# Mutating an antibody Fv against a YgiT-type zinc finger protein

The target is a YgiT-type zinc finger protein, or possibly one domain of it: MKIEIEWLHDSYDNCETCGTSYAEGARVYVDGALAVDMSPVAHCLGGAHYSDSDVYSAILKHLGHEVLIRPEPASTQS

The starting Fv, with its heavy and light chains each numbered sequentially: VH: EVKLEESGGGLVQPGGSMKLSCAASGFNITPQKIDWVRQSPEKGLEWVAEIKNKQLEYATNYAESVKGRFTISRDDSRSVVYLQMNNLKPEDTGIYYCTGNNTQYWGQGTTLTVSS VL: DIVLTQSPASLAVSLGQRATISCRASESLKDSRADRLNWFQQKAGQPPKFLIYAATNLHSGVPARFSGSGSGTDFSLIIHPVEEDDTAVYFCQQHRYLPYTFGGGTKLEIK

Co-folded model of the target and the binder:
């Protein structure tokens, strides 16, 4: 199985309120087929943005894994 | 005009509840992740909560200091995000900002005062 | 939690000179794509204003006299030449790891 991540960037420069807006995201292909489409959209305030962890979680879910976040132990924040 | 506008702040006693609203004008929040950030003289700027878009199943995350007491939610059809705040403490006092475009844009803020 | 330590806490700079504000992170802010550090300007009575993203990229509409540098854990905001309008508190912010955290701020004054 081959997983390919296409990291993407978008910008939008026609917003009088925000100036240029920027967004990041990715497309992910599994064996050449589009599996995850988190294409970024930059817009004034209406854009779509995706972190690396968003992308990785989506890949795992696409492959049929259940992704759960365990509660942090109370004593480890810093 | 495109903006985020917070409302619902005010004076509340410790242990009380308050609900903040963040209304979007001139755009649709549907593809956005929205964050609440607060500011106080004692603690400065402090991230409070985030709510992700539908693609990410509206997943939420909270600062440890508010976890279990605050609930972030959204109504995409009305382009509004809410912050329900329960069991309020004096330490929650501050200006609450709604932020969009991955904190690139900040509303004007709404002030919460928790005092007896 | 990632601690962002800003220095100095306050800075007085003559008109036309260079101001340098430091932000040090307790862990690397670099992910697969960029250093996840932003800079903001906050004037009295206003919300923070976005200045710089990914440590070095100037947001549109921000004057070219602002710049950012650094990578990993050590970052700087540079203002040259300093103008009277630059009187503000400046914050760094990391958004690589939850909880997202801010520096304590640096107050810039024009003397």
């Amino acid at each position: 199985m081959k997983i390919e991540i296409e990291w993407l960037h978008d910008s939008y420069d026609n917003c009088e309120t925000c100036g240029t807006s920027y967004a990041e995201g990715a497309r992910v292909y599994v064996d050449g087929a589009l599996a995850v489409d988190m294409s970024p959209v930059a817009h004034c305030l209406g854009g779509a943005h995706y972190s690396d962890s968003d992308v990785y979680s989506a890949i795992l879910k696409h492959l049929g894994h259940e992704v759960l976040i365990r509660p942090e132990p109370a004593s480890t924040q810093s | 005009e495109v903006k985020l506008e917070e409302s619902g702040g005010g004076l509340v006693q410790p242990g009380g509840s308050m609900k903040l609203s963040c209304a979007a004008s001139g755009f649709n929040i549907t593809p956005q992740k929205i964050d609440w950030v607060r500011q106080s003289p004692e603690k400065g700027l402090e991230w409070v909560a985030e709510i992700k878009n539908k693609q990410l199943e509206y997943a939420t995350n909270y600062a440890e200091s508010v976890k279990g007491r605050f609930t972030i939610s959204r109504d995409d059809s009305r382009s509004v995000v809410y912050l329900q705040m329960n069991n309020l403490k004096p330490e929650d006092t501050g200006i609450y900002y709604c932020t969009g475009n991955n904190t690139q844009y900040w509303g004007q803020g709404t002030t919460l005062t928790v005092s007896s | 939690d990632i601690v962002l330590t800003q220095s100095p806490a306050s800075l007085a700079v003559s008109l036309g000179q260079r101001a340098t504000i430091s932000c040090r992170a307790s862990e690397s802010l670099k992910d697969s794509r960029a250093d996840r550090l932003n800079w903001f300007q906050q004037k009295a009575g206003q919300p923070p204003k976005f200045l710089i993203y990914a440590a070095t990229n100037l947001h549109s509409g921000v004057p070219a006299r602002f710049s950012g540098s650094g990578s990993g854990t050590d970052f700087s905001l540079i203002i040259h030449p300093v103008e009277e309008d630059d009187t503000a508190v400046y914050f760094c912010q990391q958004h690589r790891y939850l909880p997202y955290t801010f520096g304590g701020g640096t107050k810039l004054e024009i003397k």

All structures and binding effects here are computed rather than measured, so they may be mistaken.

## Heavy L56I / light Y53W

The first candidate, heavy L56I / light Y53W, is predicted to leave binding about the same. In CDR-H2, isoleucine keeps the leucine's packing against target Y50 and D54 but no longer reaches M38. In the light framework, tryptophan rests on target Y22 as the tyrosine did. Both swaps preserve side-chain character, which may explain the tolerance. The starting design remains the parent.

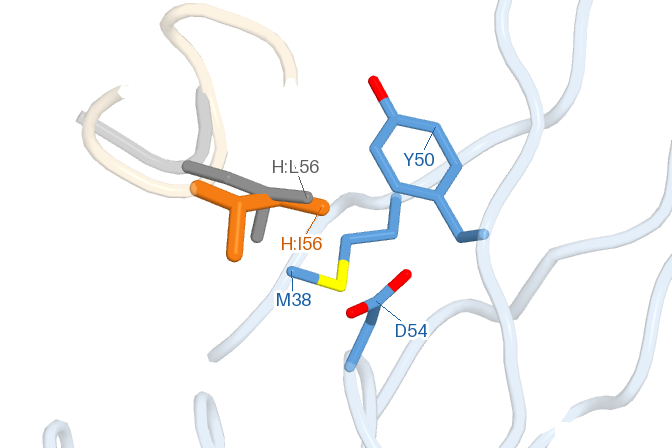
Heavy L56I near target M38, Y50 and D54, with the old side chain gray, the new one orange and target residues blue. Dashes in these pictures mark polar contacts in a single prediction; a bond that most other predictions lack is treated as absent in the text.

## Light R36I/S60E

Light R36I/S60E is predicted to diminish binding sharply. In the parent, light R36 of CDR-L1 forms a salt bridge with target E24, and light S60 of CDR-L2 hydrogen-bonds to target T20. Isoleucine cannot pair with a charge, and glutamate cannot donate a hydrogen bond as serine does. The candidate has no reliable modelled pose, so these explanations are tentative, and it is dropped.

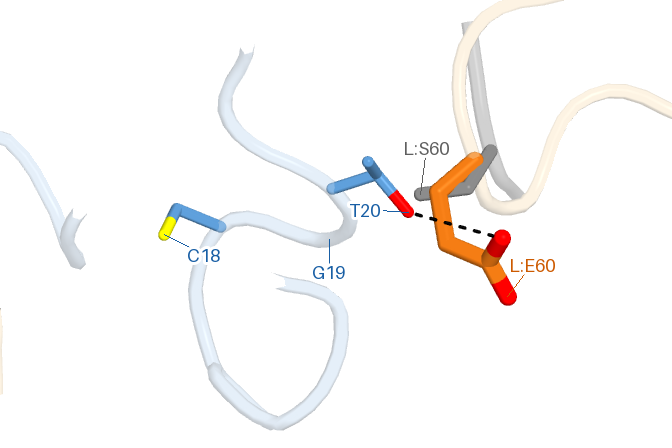
Light S60E beside target C18, G19 and T20.

## Heavy N101V / light Y53V/S60T

With heavy N101V / light Y53V/S60T, the modelled interface holds roughly level. Threonine retains a hydroxyl, keeps the hydrogen bonds to target T20 and adds packing on G19. Heavy V101, in CDR-H3, gives up the asparagine's contacts with target S21 and L45, while light V53 leaves target Y22. Either those contacts matter little or gains elsewhere offset them. The parent stays.

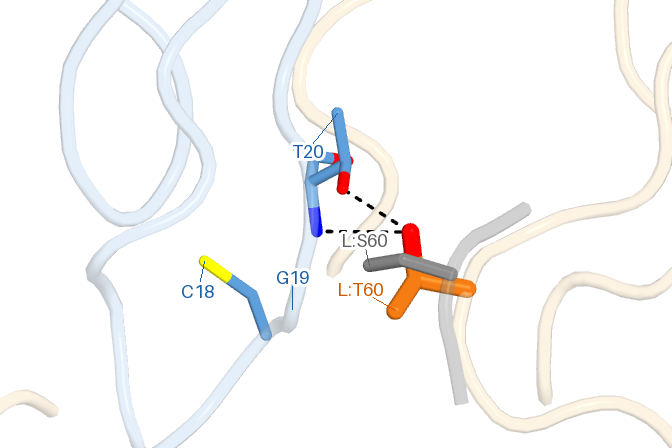
Light S60T beside target C18, G19 and T20.

## Heavy Q104R / light R33W

Heavy Q104R / light R33W is predicted to impair binding. In CDR-L1, the tryptophan spreads over target W7, E24, G25, S51 and D52, but the arginine's salt bridge to E24 is gone. Heavy 104, in CDR-H3, only grazes the target before and after. Broader packing seems a poor exchange for charge pairing on this acidic patch, and neither mutation is kept.

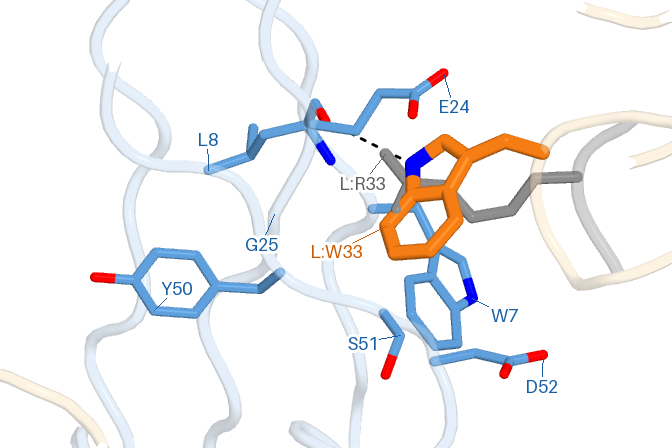
Light R33W among target W7, E24, G25, S51 and D52.

## Heavy Q32D/Q104R

The modelled interface improves with heavy Q32D/Q104R. In CDR-H1, the glutamine hydrogen-bonded to the backbone of target L45. The shorter aspartate instead bonds to target H43 and the G47 backbone, packing along G46 and G47. Glycine-rich loops expose backbone NH groups, which are natural partners for a carboxylate. Heavy R104 now lies against target Y22, so either mutation may contribute. This candidate becomes the parent.

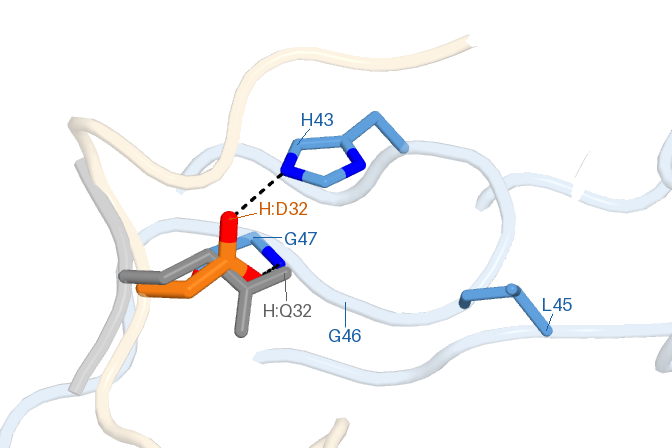
Heavy Q32D at the target loop containing H43, L45, G46 and G47.

## Heavy K52E/R104E / light R33Y

A large loss of binding is predicted for heavy K52E/R104E / light R33Y. Heavy K52, in CDR-H2, loses its salt bridge to target D54, and light R33 loses those it now makes with target E24 and D52. Heavy E104 moves from target Y22 to G46 and G47, and the whole pose shifts. Removing positive charge and adding negative charge probably suits this acidic target badly. The parent is retained.

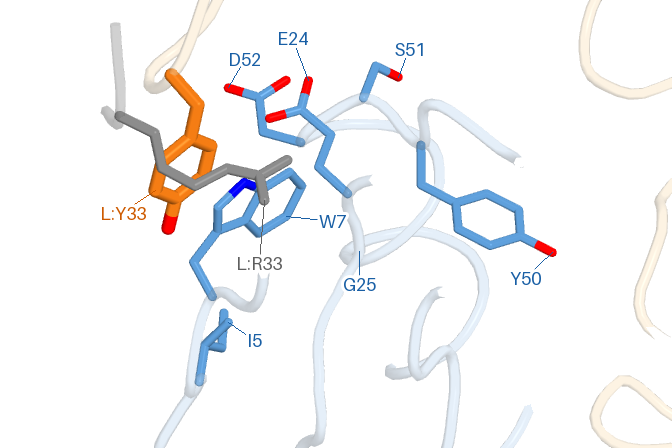
Light R33Y near target W7, E24 and D52.

## Heavy G100N / light R33S/R36I

Heavy G100N / light R33S/R36I is predicted to diminish binding. The new CDR-H3 asparagine hydrogen-bonds to the backbone of target L45, which the glycine hardly reached. However, neither light-chain replacement holds a steady contact, so the arginine salt bridges to target E24 and D52 disappear. That loss likely outweighs the added bond, and the mutations are discarded.

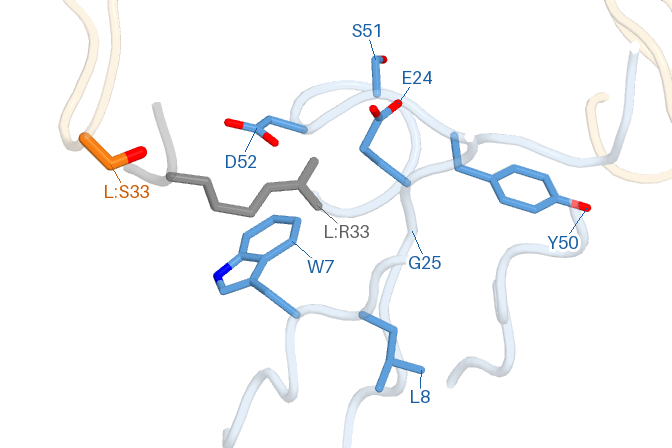
Light R33S near target W7, E24 and D52.

## Heavy N53L/Y105M

The modelled interface deteriorates under heavy N53L/Y105M. In CDR-H2, leucine trades the asparagine's hydrogen bond to target Y50 for packing on A48. In CDR-H3, methionine keeps the tyrosine's contact with target L45 but not T17, and heavy V2 also loses its bond to T17. Either the missing amide or the missing ring could be responsible. The parent is unchanged.

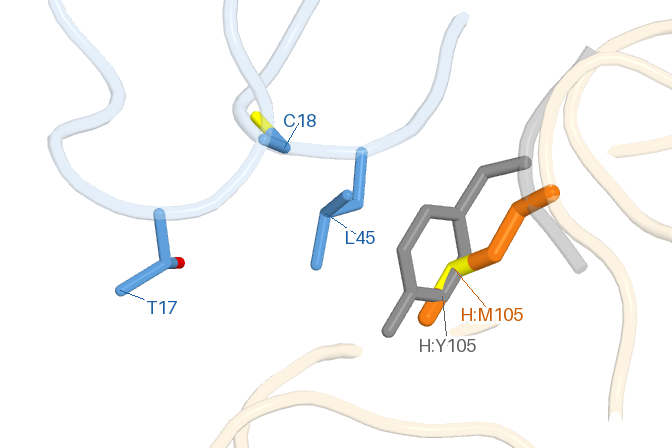
Heavy Y105M beside target T17, C18 and L45.

## Heavy D32Q/T103L

Heavy D32Q/T103L is predicted to impair binding severely. The restored glutamine returns to the backbone of target L45, abandoning the aspartate's hydrogen bonds to H43 and G47. Heavy 103 has no steady target contact as either residue. This supports a role for the aspartate, although the leucine could also disturb CDR-H3. The parent keeps heavy D32 and T103.

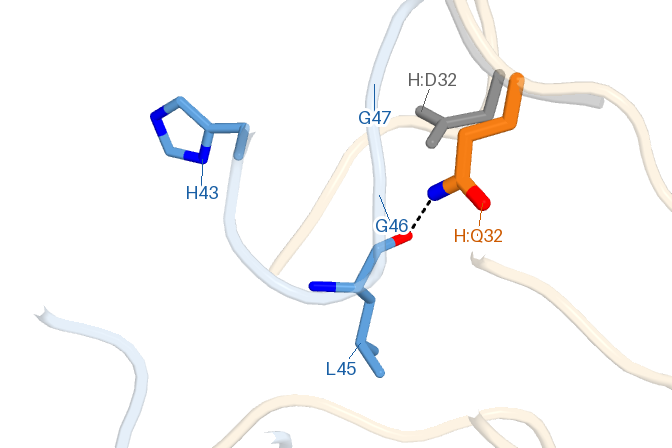
Heavy D32Q beside target H43, L45, G46 and G47.

## Heavy Q55F/N102L

Heavy Q55F/N102L is predicted to boost binding. In CDR-H2, phenylalanine covers target M38 and Y50, as glutamine did, but an aromatic ring plausibly suits these largely nonpolar neighbours better. In CDR-H3, leucine packs against target H49, which the asparagine only brushed. Their separate contributions are unknown, and both pass into the new parent.

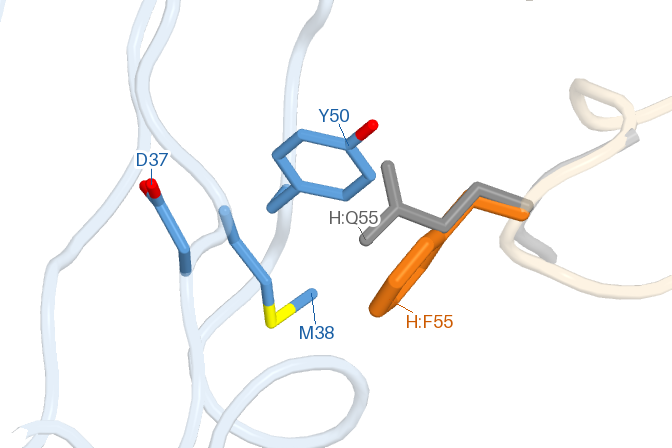
Heavy Q55F next to target D37, M38 and Y50.

## Heavy L102N / light H95D/L98T

For heavy L102N / light H95D/L98T, the modelled interface improves. Asparagine returns to heavy 102, now both packing on target H49 and hydrogen-bonding to it, so the leucine was apparently dispensable. Neither new CDR-L3 residue contacts the target steadily, and light L98 had only skimmed target E72. The contacts do not explain what these light mutations contribute. All three changes are carried forward.

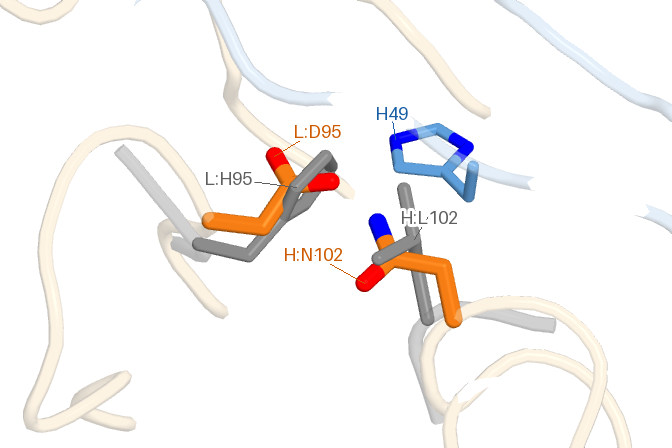
Heavy L102N and light H95D, shown with target H49.

## Heavy F27W/D32L / light R33S

Predicted binding is greatly diminished by heavy F27W/D32L / light R33S. In CDR-H1, tryptophan keeps the phenylalanine's contact with target H43 but exchanges L45 for C44. Leucine packs along target L45 to G47 without the aspartate's hydrogen bonds. Serine again forfeits the salt bridges to target E24 and D52. Polar anchors vanish on both chains, a likely cause, and the parent stands.

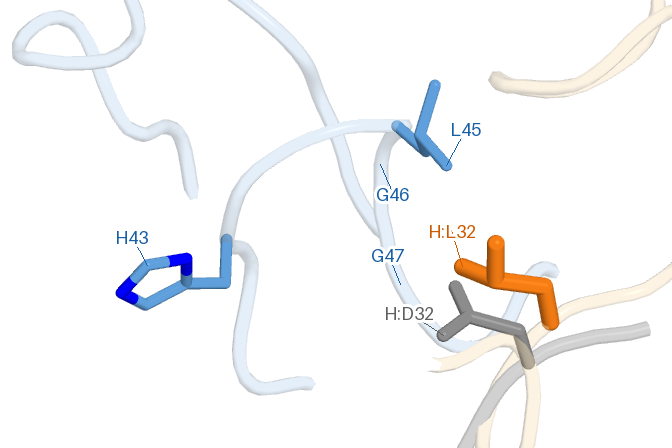
Heavy D32L against target H43, L45, G46 and G47.

## Heavy F27L / light D31L/S32E

The modelled interface deteriorates markedly with heavy F27L / light D31L/S32E. Heavy L27 retains packing on target H43 and L45. In CDR-L1, leucine removes a like-charge pairing with target D52, but glutamate brings a negative charge back one position along. It also loses the serine's hydrogen bonds to D52 and close fit against W7. That substitution is the likeliest cause, and the candidate is set aside.

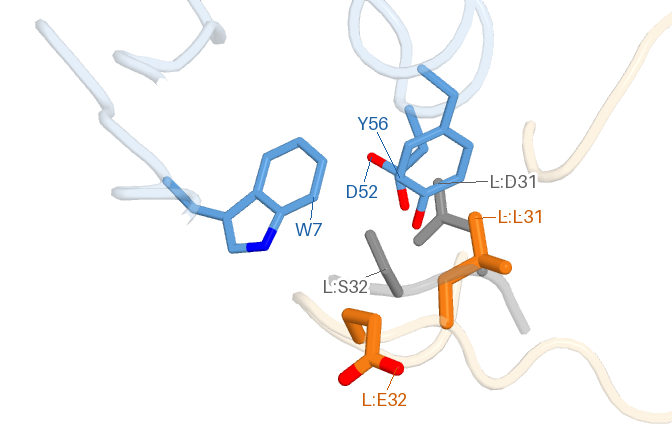
Light S32E and D31L near target W7, D52 and Y56.

## Heavy K52Y / light H59W

Heavy K52Y / light H59W is predicted to impair binding strongly. Tyrosine still hydrogen-bonds to target D54 but cannot supply the lysine's charge. In CDR-L2, tryptophan packs on target T20, S21 and Y22, losing the histidine's hydrogen bonds to Y22 and the C18 backbone. At both sites, bulk seems not to replace a specific polar interaction. Neither mutation is adopted.

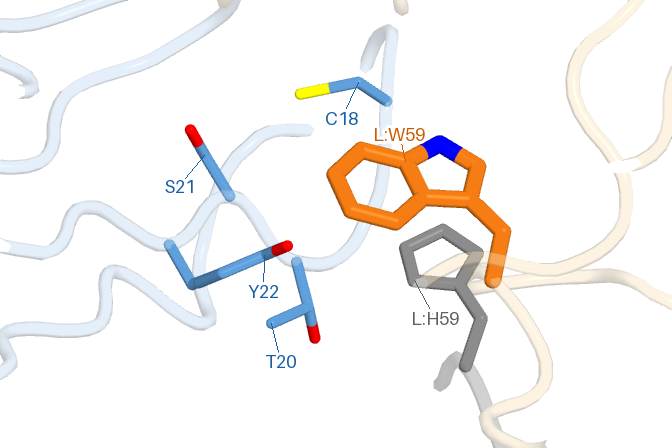
Light H59W beside target C18, T20, S21 and Y22.

## Heavy N53Y / light S32F

Heavy N53Y / light S32F makes the modelled interface deteriorate steeply. The tyrosine reaches target A48 and the H49 backbone but drops the hydrogen bond to Y50, and heavy F55 loses its packing on Y50 too. The phenylalanine leaves target W7 and D52 for Y56. Both positions appear to suit small polar residues, which the parent keeps.

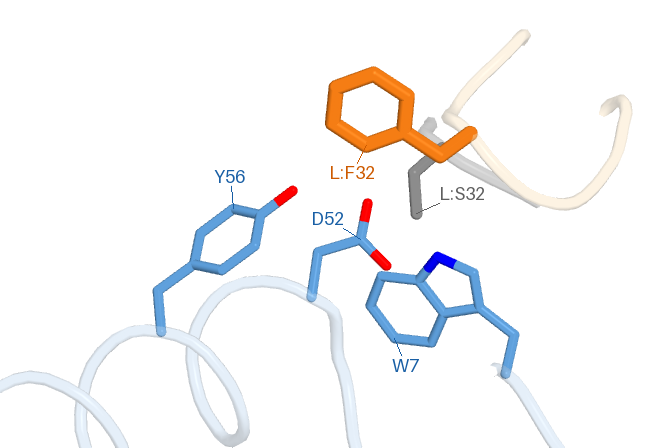
Light S32F among target W7, D52 and Y56.

## Heavy E57A/N102G

With heavy E57A/N102G, a large drop in binding is predicted. Heavy E57, in CDR-H2, began with a salt bridge to target K61 but scarcely reaches it in this parent, so alanine removes little direct contact. Glycine erases both the packing and the hydrogen bond at target H49, and may loosen CDR-H3. It is the more probable cause, and the parent stays.

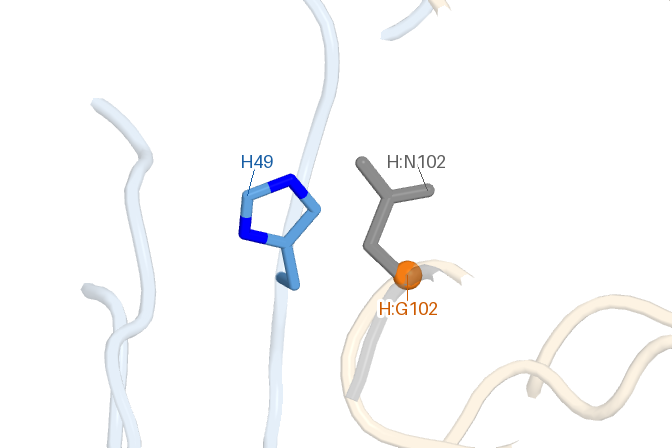
Heavy N102G near target H49.

## Light R36S/Y53F

Light R36S/Y53F is predicted to diminish binding substantially. Phenylalanine preserves the packing on target Y22, whereas serine loses the salt bridge to target E24. Since earlier candidates tolerated tryptophan and valine at light 53, the missing arginine is the better explanation. The parent is retained.

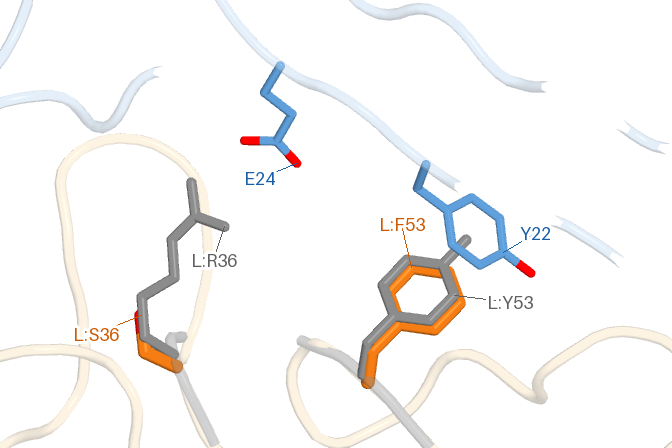
Light Y53F and R36S with target Y22 and E24.

## The resulting design

The best design carries heavy Q32D/Q55F/Q104R / light H95D/L98T. It has a confidently modelled interface and is predicted to bind far better than the start.

Its sequence is: VH: EVKLEESGGGLVQPGGSMKLSCAASGFNITPDKIDWVRQSPEKGLEWVAEIKNKFLEYATNYAESVKGRFTISRDDSRSVVYLQMNNLKPEDTGIYYCTGNNTRYWGQGTTLTVSS VL: DIVLTQSPASLAVSLGQRATISCRASESLKDSRADRLNWFQQKAGQPPKFLIYAATNLHSGVPARFSGSGSGTDFSLIIHPVEEDDTAVYFCQQDRYTPYTFGGGTKLEIK

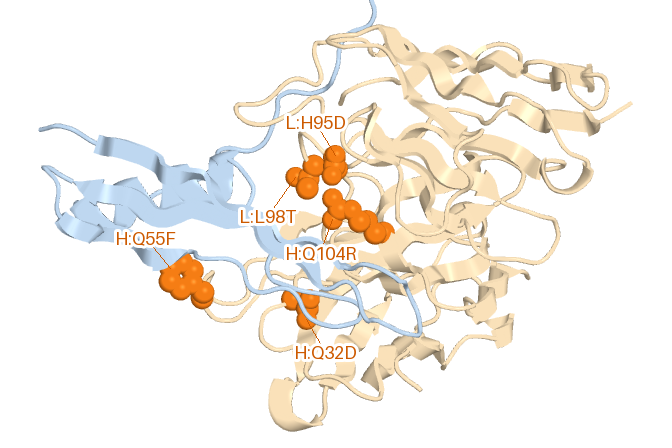
The final complex, with the target pale blue, the binder pale orange and side chains that differ from the start as orange spheres.

## What this target wants from a binder

The predictions favor positive charge facing the target's acidic residues: light R33 at E24 and D52, light R36 at E24, and heavy K52 at D54. Every candidate that replaces one of these fares worse, though none changes it alone.

They also favor compact hydrogen-bonding side chains. Heavy D32 suits the target loop from H43 to G47, heavy N102 meets target H49, and heavy N53 meets target Y50. Light S32 pairs with target D52, while light H59 and a small hydroxyl at light 60 engage the target stretch from C18 to Y22.

Ring packing appears useful where the target offers nonpolar surface, with heavy F55 on M38 and Y50, and heavy F27 and Y105 around L45. Heavy R104 lies on target Y22, although its own contribution is unresolved. Light 53 and heavy 56 and 101 seem more forgiving.

The predictions argue against adding negative charge beside target D52 or D54, and against trading a salt bridge or well-placed hydrogen bond for bulk, even when the larger side chain touches more of the target.